Designing a minibinder against toxin FitB

The target is toxin FitB from Acidithiobacillus, possibly a single domain of it: MRYLLDTCVLSELVKKHPDPRVVTWVDERESVGFLSVLTLGDLQKGVAKLIDGDRRAMLQDWIDVDLRARFVGRILPVNEHIASAWGSIRCC

The starting design is a minibinder of 92 residues: QPPLSAEEMRELLAAALNELKKFVSANRGGADDVRFAYIDEDTGELRVAPASELIAMVASASDSNPRKARRLLLRLFELFYVLYYFRRRRRQ

In silico complex, binder last:
Amino acid sequence: MRYLLDTCVLSELVKKHPDPRVVTWVDERESVGFLSVLTLGDLQKGVAKLIDGDRRAMLQDWIDVDLRARFVGRILPVNEHIASAWGSIRCC
Amino acid sequence: QPPLSAEEMRELLAAALNELKKFVSANRGGADDVRFAYIDEDTGELRVAPASELIAMVASASDSNPRKARRLLLRLFELFYVLYYFRRRRRQ
């Protein structure tokens, strides 16, 4: 069984006081937890909206370094068909 | 982001659900191999859902909460992309 991790699951992991049930659930499924590059885009969009510059910089580093290292080999690319469908939904 | 009218959102959701049905038909026999892990906005709990449950959630929200329905539909597209990606790799 494989799991696609939503943006909010990933953002929980970086909170000051993350829900330990979420942390444990993700840790127990390390090898079968996947994310798409679209989820990275959603995280990046959320970070770009932050007003607090120190928090924004810290989370940007987390995305660029920690998250990518943790999920190396488990970040799924998007093909042209999915990217096109995704763009149509978001544009509307 | 410009807002969509309720009617425009329903039309987009119907078209997108139709495209998802075509995608599922093309990828028969493994729709439950990948599950979506997310945080329930109402309870704060981690939930795990197959594609069929997400489809029902989109349909349930389409009239009452169009923004939520759009977000769930984007997650559905992402889930079907992942199912397509892993089915191709599993058969090789």
């Amino acid at each position: 069984m494989r799991y696609l991790l939503d943006t909010c699951v990933l953002s929980e992991l970086v909170k000051k006081h993350p829900d330990p049930r979420v942390v444990t659930w993700v840790d127990e499924r390390e090898s079968v937890g996947f994310l798409s590059v679209l989820t990275l885009g959603d995280l990046q969009k959320g970070v770009a909206k932050l007003i607090d510059g120190d928090r924004r910089a810290m989370l940007q580093d987390w995305i660029d370094v920690d998250l990518r290292a943790r999920f190396v080999g488990r970040i799924l690319p998007v093909n042209e068909h999915i990217a096109s469908a995704w763009g149509s939904i978001r544009c509307c | 982001q410009p807002p969509l009218s309720a009617e425009e959102m329903r039309e987009l959701l119907a078209a997108a659900l139709n495209e998802l049905k075509k995608f599922v038909s093309a990828n028969r026999g493994g729709a439950d191999d990948v599950r979506f892990a997310y945080i329930d906005e109402d309870t704060g709990e981690l939930r795990v859902a197959p594609a069929s449950e997400l489809i029902a959630m989109v349909a349930s929200a389409s009239d009452s909460n169009p923004r939520k329905a759009r977000r769930l539909l984007l997650r559905l597209f992402e889930l079907f992309y992942v199912l397509y990606y892993f089915r191709r790799r599993r058969r090789q």

The site has two main parts. The binder's first strand pairs with the target's backbone at R2, L4 and D6, while neighbouring side chains reach the target's V9, V22 and W25. The binder's fourth helix lies across the target's L76, P77, I82, W86 and I89, and meets a polar patch made of D6, T7, S36, T39 and D42. All structures and binding effects here are computed predictions and may be mistaken.

We begin with P2R, which leaves predicted affinity about the same. The position lies in the binder's opening loop, where neither proline nor arginine makes steady contact with the target. The starting sequence remains the working design.

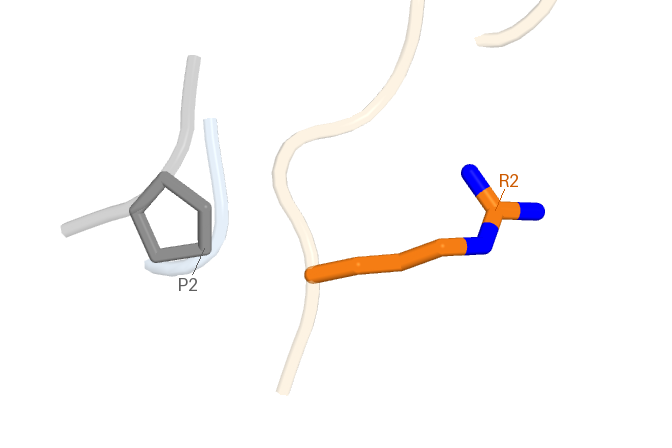
P2R is shown with the old binder laid onto the new pose and no target residue near enough to draw; close-ups show old side chains in gray, new ones in orange and target residues in blue. Only one of the repeated predictions is pictured each time, with dashes for its possible hydrogen bonds; the description keeps to bonds found in a majority of the models.

The next candidate, L74F, has a neutral predicted effect. In the fourth helix, leucine rests against the target's W86, I89 and R90. Phenylalanine keeps W86 and I89 but loses R90, so this hydrophobic surface seems to accept a ring without rewarding it. Leucine stays.

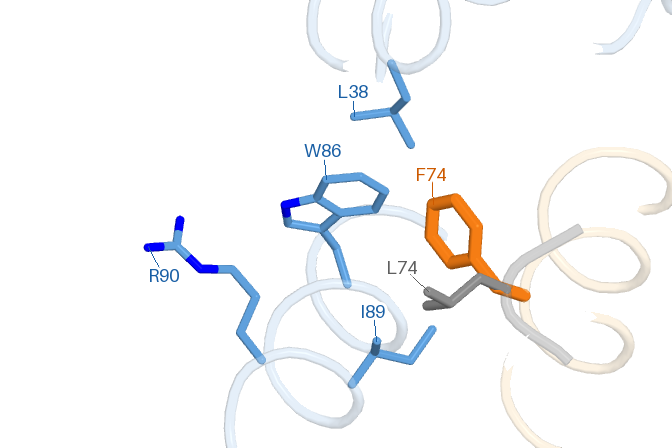
L74F is shown with target residues L38, W86, I89 and R90.

A37S is expected to hurt. This alanine of the first strand forms backbone hydrogen bonds with the target's L4 and D6 and touches W25. Serine preserves all that and adds a hydrogen bond to the backbone of L4. Burying a hydroxyl beside the tryptophan may cost more than the new bond repays. The edit is dropped.

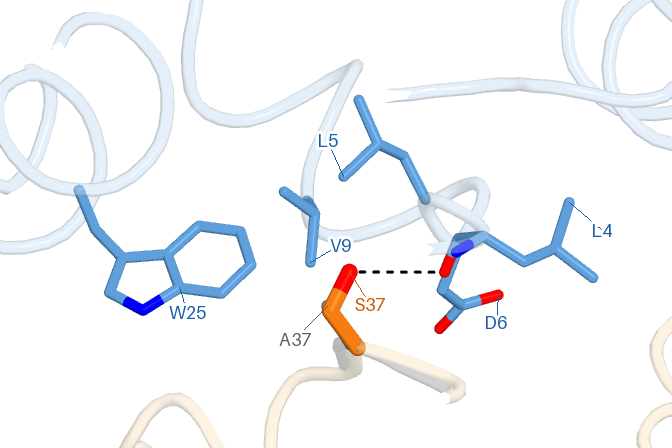
A37S is shown with target residues L4, L5, D6, V9 and W25.

With L74F+E78Q, predicted affinity holds steady. The binder's E78, also in the fourth helix, hydrogen bonds to the target's S36 and T39 and touches W86. Glutamine keeps those bonds without the charge, and both new side chains now lean on the target's L38 instead of W86. Neither edit is kept.

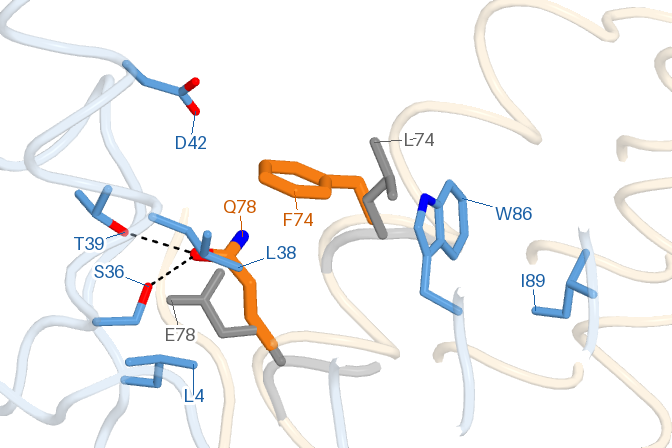
L74F+E78Q is shown with target residues L4, S36, L38, T39, D42, W86 and I89.

E78D is expected to make little difference. The shorter acid loses the hydrogen bonds to the target's S36 and T39 and settles against L38. That suggests the glutamate's bonds bring little net benefit. The working design stands.

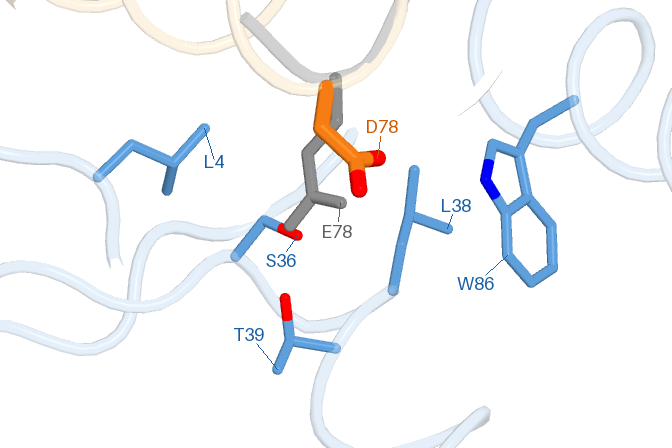
E78D is shown with target residues L4, S36, L38, T39 and W86.

For F86M, the predicted effect is neutral. Late in the fourth helix, phenylalanine lies against the target's R2 and F34, whereas methionine reaches only R2. The aromatic pairing appears dispensable, though replacing it gains nothing and the edit is left behind.

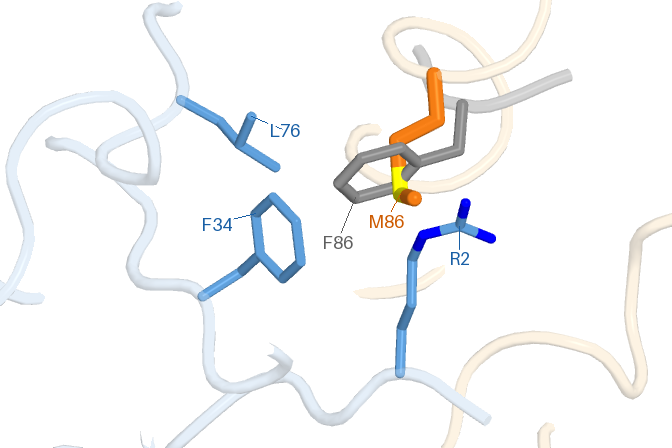
F86M is shown with target residues R2, F34 and L76.

With A37D+E78Q, predicted affinity falls sharply. The complex can't be modelled with confidence, so there are no new contacts to interpret. Aspartate is the likelier cause, since E78Q was tolerated alongside L74F and a charge would be costly to bury between the paired strands and the target's W25. That remains an inference, and both edits are discarded.

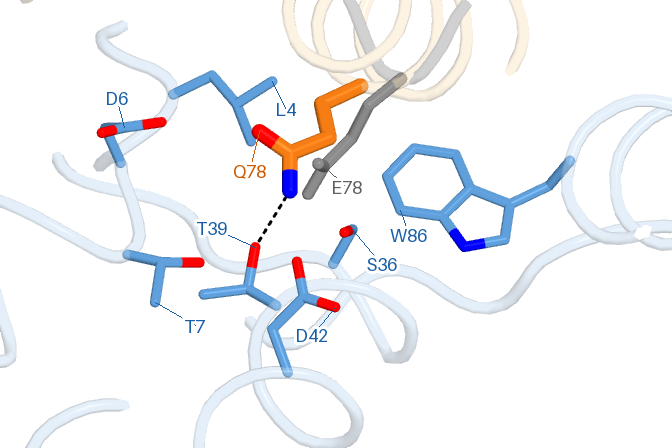
E78Q is shown with target residues L4, D6, T7, S36, T39, D42 and W86.

The candidate R35Y+E78S is expected to be a weaker binder. On the first strand, tyrosine keeps arginine's contacts with the target's M1 and Y3 and its backbone bonds to R2 and L4. Serine gives up the bonds to the target's S36 and T39 and touches L4 instead. The binder's L46 also slips away from the target's V9 and V22. We can't assign the loss to either edit, and neither is retained.

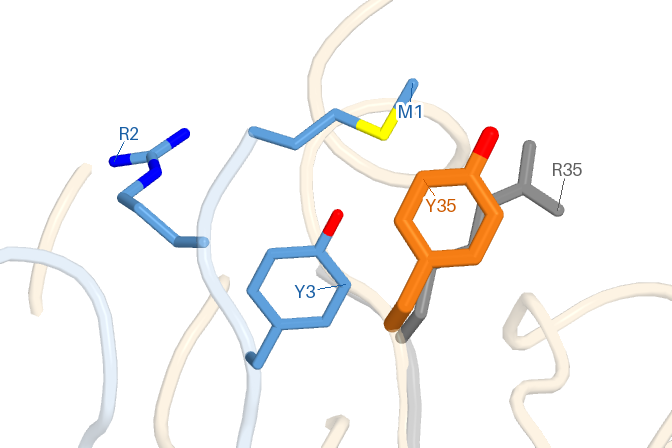
R35Y is shown with target residues M1, R2 and Y3.

L12A leaves predicted affinity essentially unchanged. In the first helix, leucine covers the target's I89 and C92, while alanine only grazes I89. This edge of the interface seems to contribute little. The edit is not adopted.

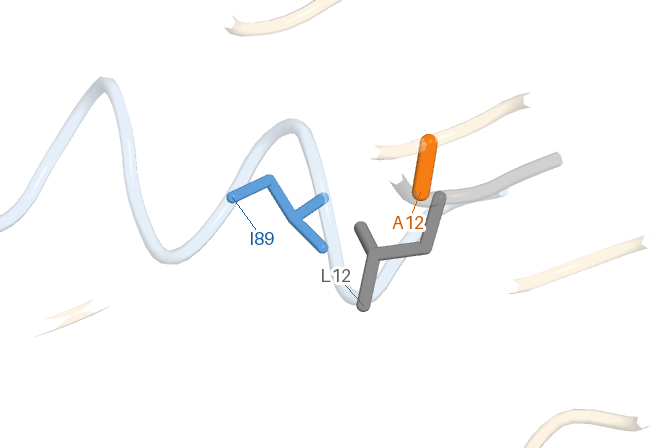
L12A is shown with target residue I89, the old binder laid onto the new pose.

R70Y+E78D is expected neither to help nor to hurt. The arginine in the fourth helix only brushes the target's I89, R90 and C92, and tyrosine finds no lasting contact. This time the aspartate holds a bond to the target's S36 while touching L38. Little appears to be at stake in either exchange, and the working design stays.

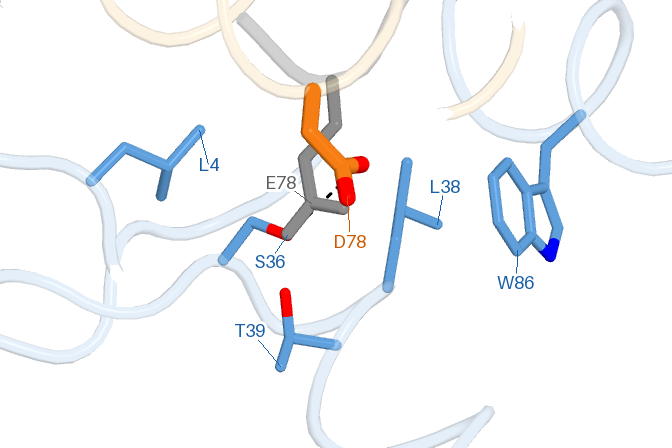
E78D is shown with target residues L4, S36, L38, T39 and W86.

The predicted effect of L46I+Y85F is neutral too. On the second strand, isoleucine meets the same target residues as leucine, V9, V22 and W25. In the fourth helix, phenylalanine covers the target's L76 and P77 as tyrosine did, suggesting that the hydroxyl is unnecessary. The pair is set aside.

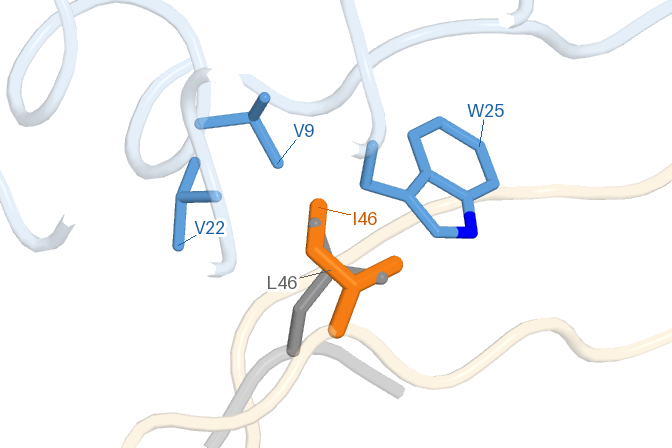
L46I is shown with target residues V9, V22 and W25.

With I39M, predicted affinity hardly moves. Isoleucine on the first strand touches the target's C8 and V9, and the longer methionine also reaches V22. Its flexibility, or contacts lost along the fourth helix, may offset the extra reach. Isoleucine stays.

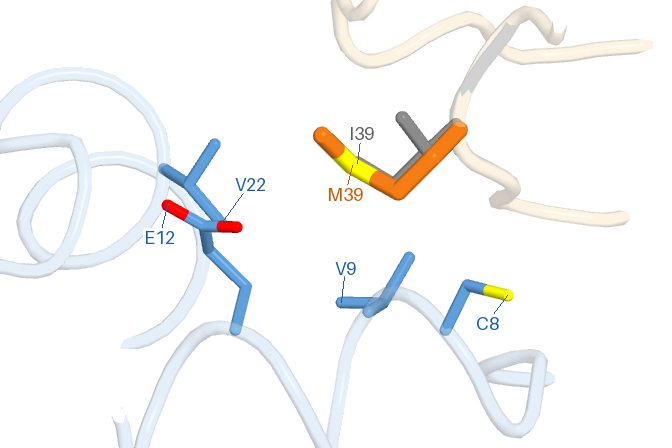
I39M is shown with target residues C8, V9, E12 and V22.

With G30V+Y81G, predicted affinity rises sharply. Position 30, in the second helix, makes no steady target contact before or after. In the fourth helix, Y81 lay against the target's L76, P77, V78 and I82 and hydrogen bonded to the backbone of P77 and V78. Glycine merely skims V78 and I82. Elsewhere, the binder's D33 gains a salt bridge to the target's R2 and a bond to the backbone of M1, and the binder's R70 bonds to the backbone of the target's I89.

These contacts don't readily explain so large a gain. Removing the ring might let the helix seat better, or valine might steady the binder's fold, but neither edit is tested alone. Together they become the working design.

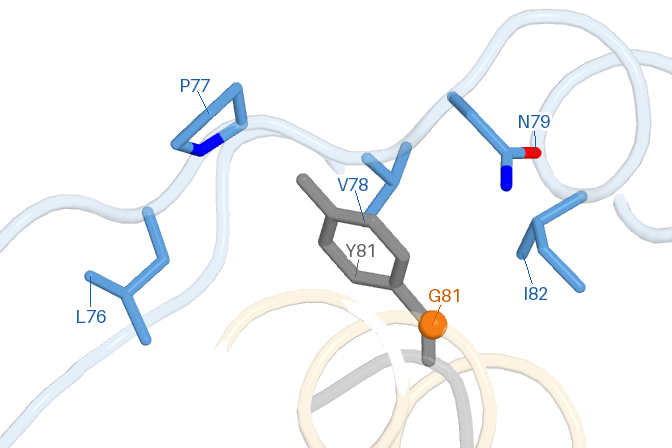
Y81G is shown with target residues L76, P77, V78, N79 and I82.

E78K, made on that background, is expected to help. The glutamate hydrogen bonded to the target's S36 and T39 but sat close to the like charge of D6. Lysine forms salt bridges with the target's D6 and D42, hydrogen bonds to T7, and lies along S36, L38 and W86. The binder's E19 also picks up the target's H81. Earlier candidates with glutamine, aspartate or serine here showed no gain, so supplying a positive charge probably matters more than simply removing a negative one. E78K joins the working design.

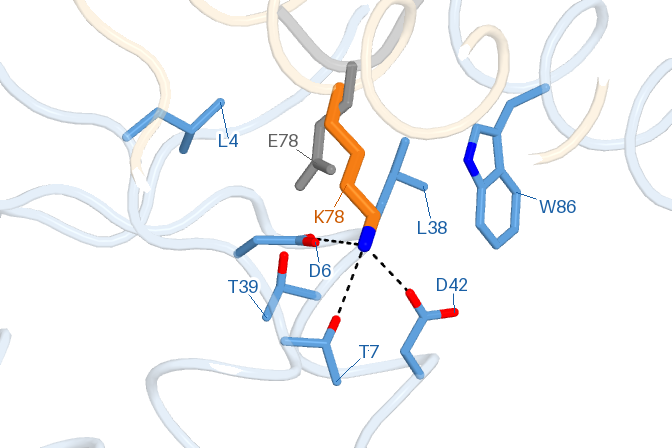
E78K is shown with target residues L4, D6, T7, L38, T39, D42 and W86.

F36Y+A37V has a neutral predicted effect. On the first strand, tyrosine keeps phenylalanine's contacts with the target's L4 and D6 and adds a hydrogen bond to D6, while the binder's K78 loses its salt bridge to that aspartate. Valine preserves the strand pairing and extends from the target's W25 to Y3 and L5. Set beside serine and aspartate, it suggests that polarity is more of a problem at position 37 than a little extra bulk. The pair is not carried forward.

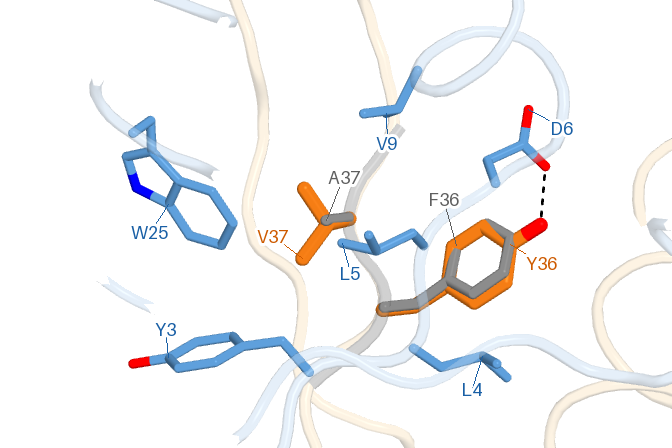
F36Y+A37V is shown with target residues Y3, L4, L5, D6, V9 and W25.

F36Y alone is expected to bind about as well as the working design. Again the hydroxyl bonds to the target's D6 and the binder's K78 loses its bridge there, so one interaction may simply replace the other. Phenylalanine stays.

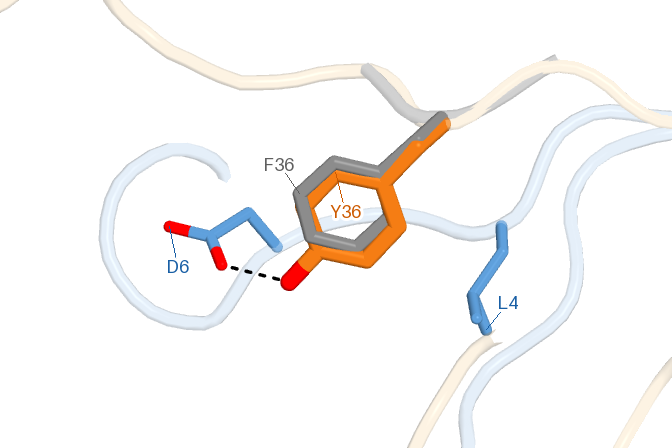
F36Y is shown with target residues L4 and D6.

The best design overall carries G30V+E78K+Y81G. Its interface is modelled with confidence, and it is expected to be a far stronger binder than the start.

Its sequence is: QPPLSAEEMRELLAAALNELKKFVSANRGVADDVRFAYIDEDTGELRVAPASELIAMVASASDSNPRKARRLLLRLFKLFGVLYYFRRRRRQ

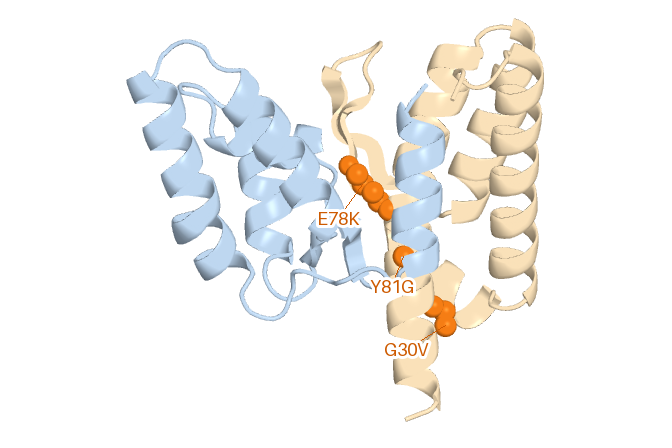
The whole final complex is shown with the target in pale blue, the binder in pale orange and the side chains that differ from the start as orange spheres.

What does this target want? The predictions favor a binder strand paired with the target's R2, L4 and D6 through binder positions 33, 35 and 37. Position 37 suits a small nonpolar side chain, alanine or valine, and hydrophobic residues at 39, 46 and 48 cover the target's V9 and W25. Along the fourth helix, nonpolar side chains at 73, 74 and 77 meet the surface around the target's W86 and I89, and those at 79, 82, 85 and 86 cover its L4, F34, L76 and P77.

The predictions also favor lysine at binder position 78, beside R75 and facing the target's acidic D6 and D42, and glycine at 81 in combination with valine at 30. They argue against polar or charged side chains at 37, an acid at 78, and the R35Y+E78S pairing. An added hydrogen bond or a longer hydrophobic side chain does not by itself raise predicted affinity.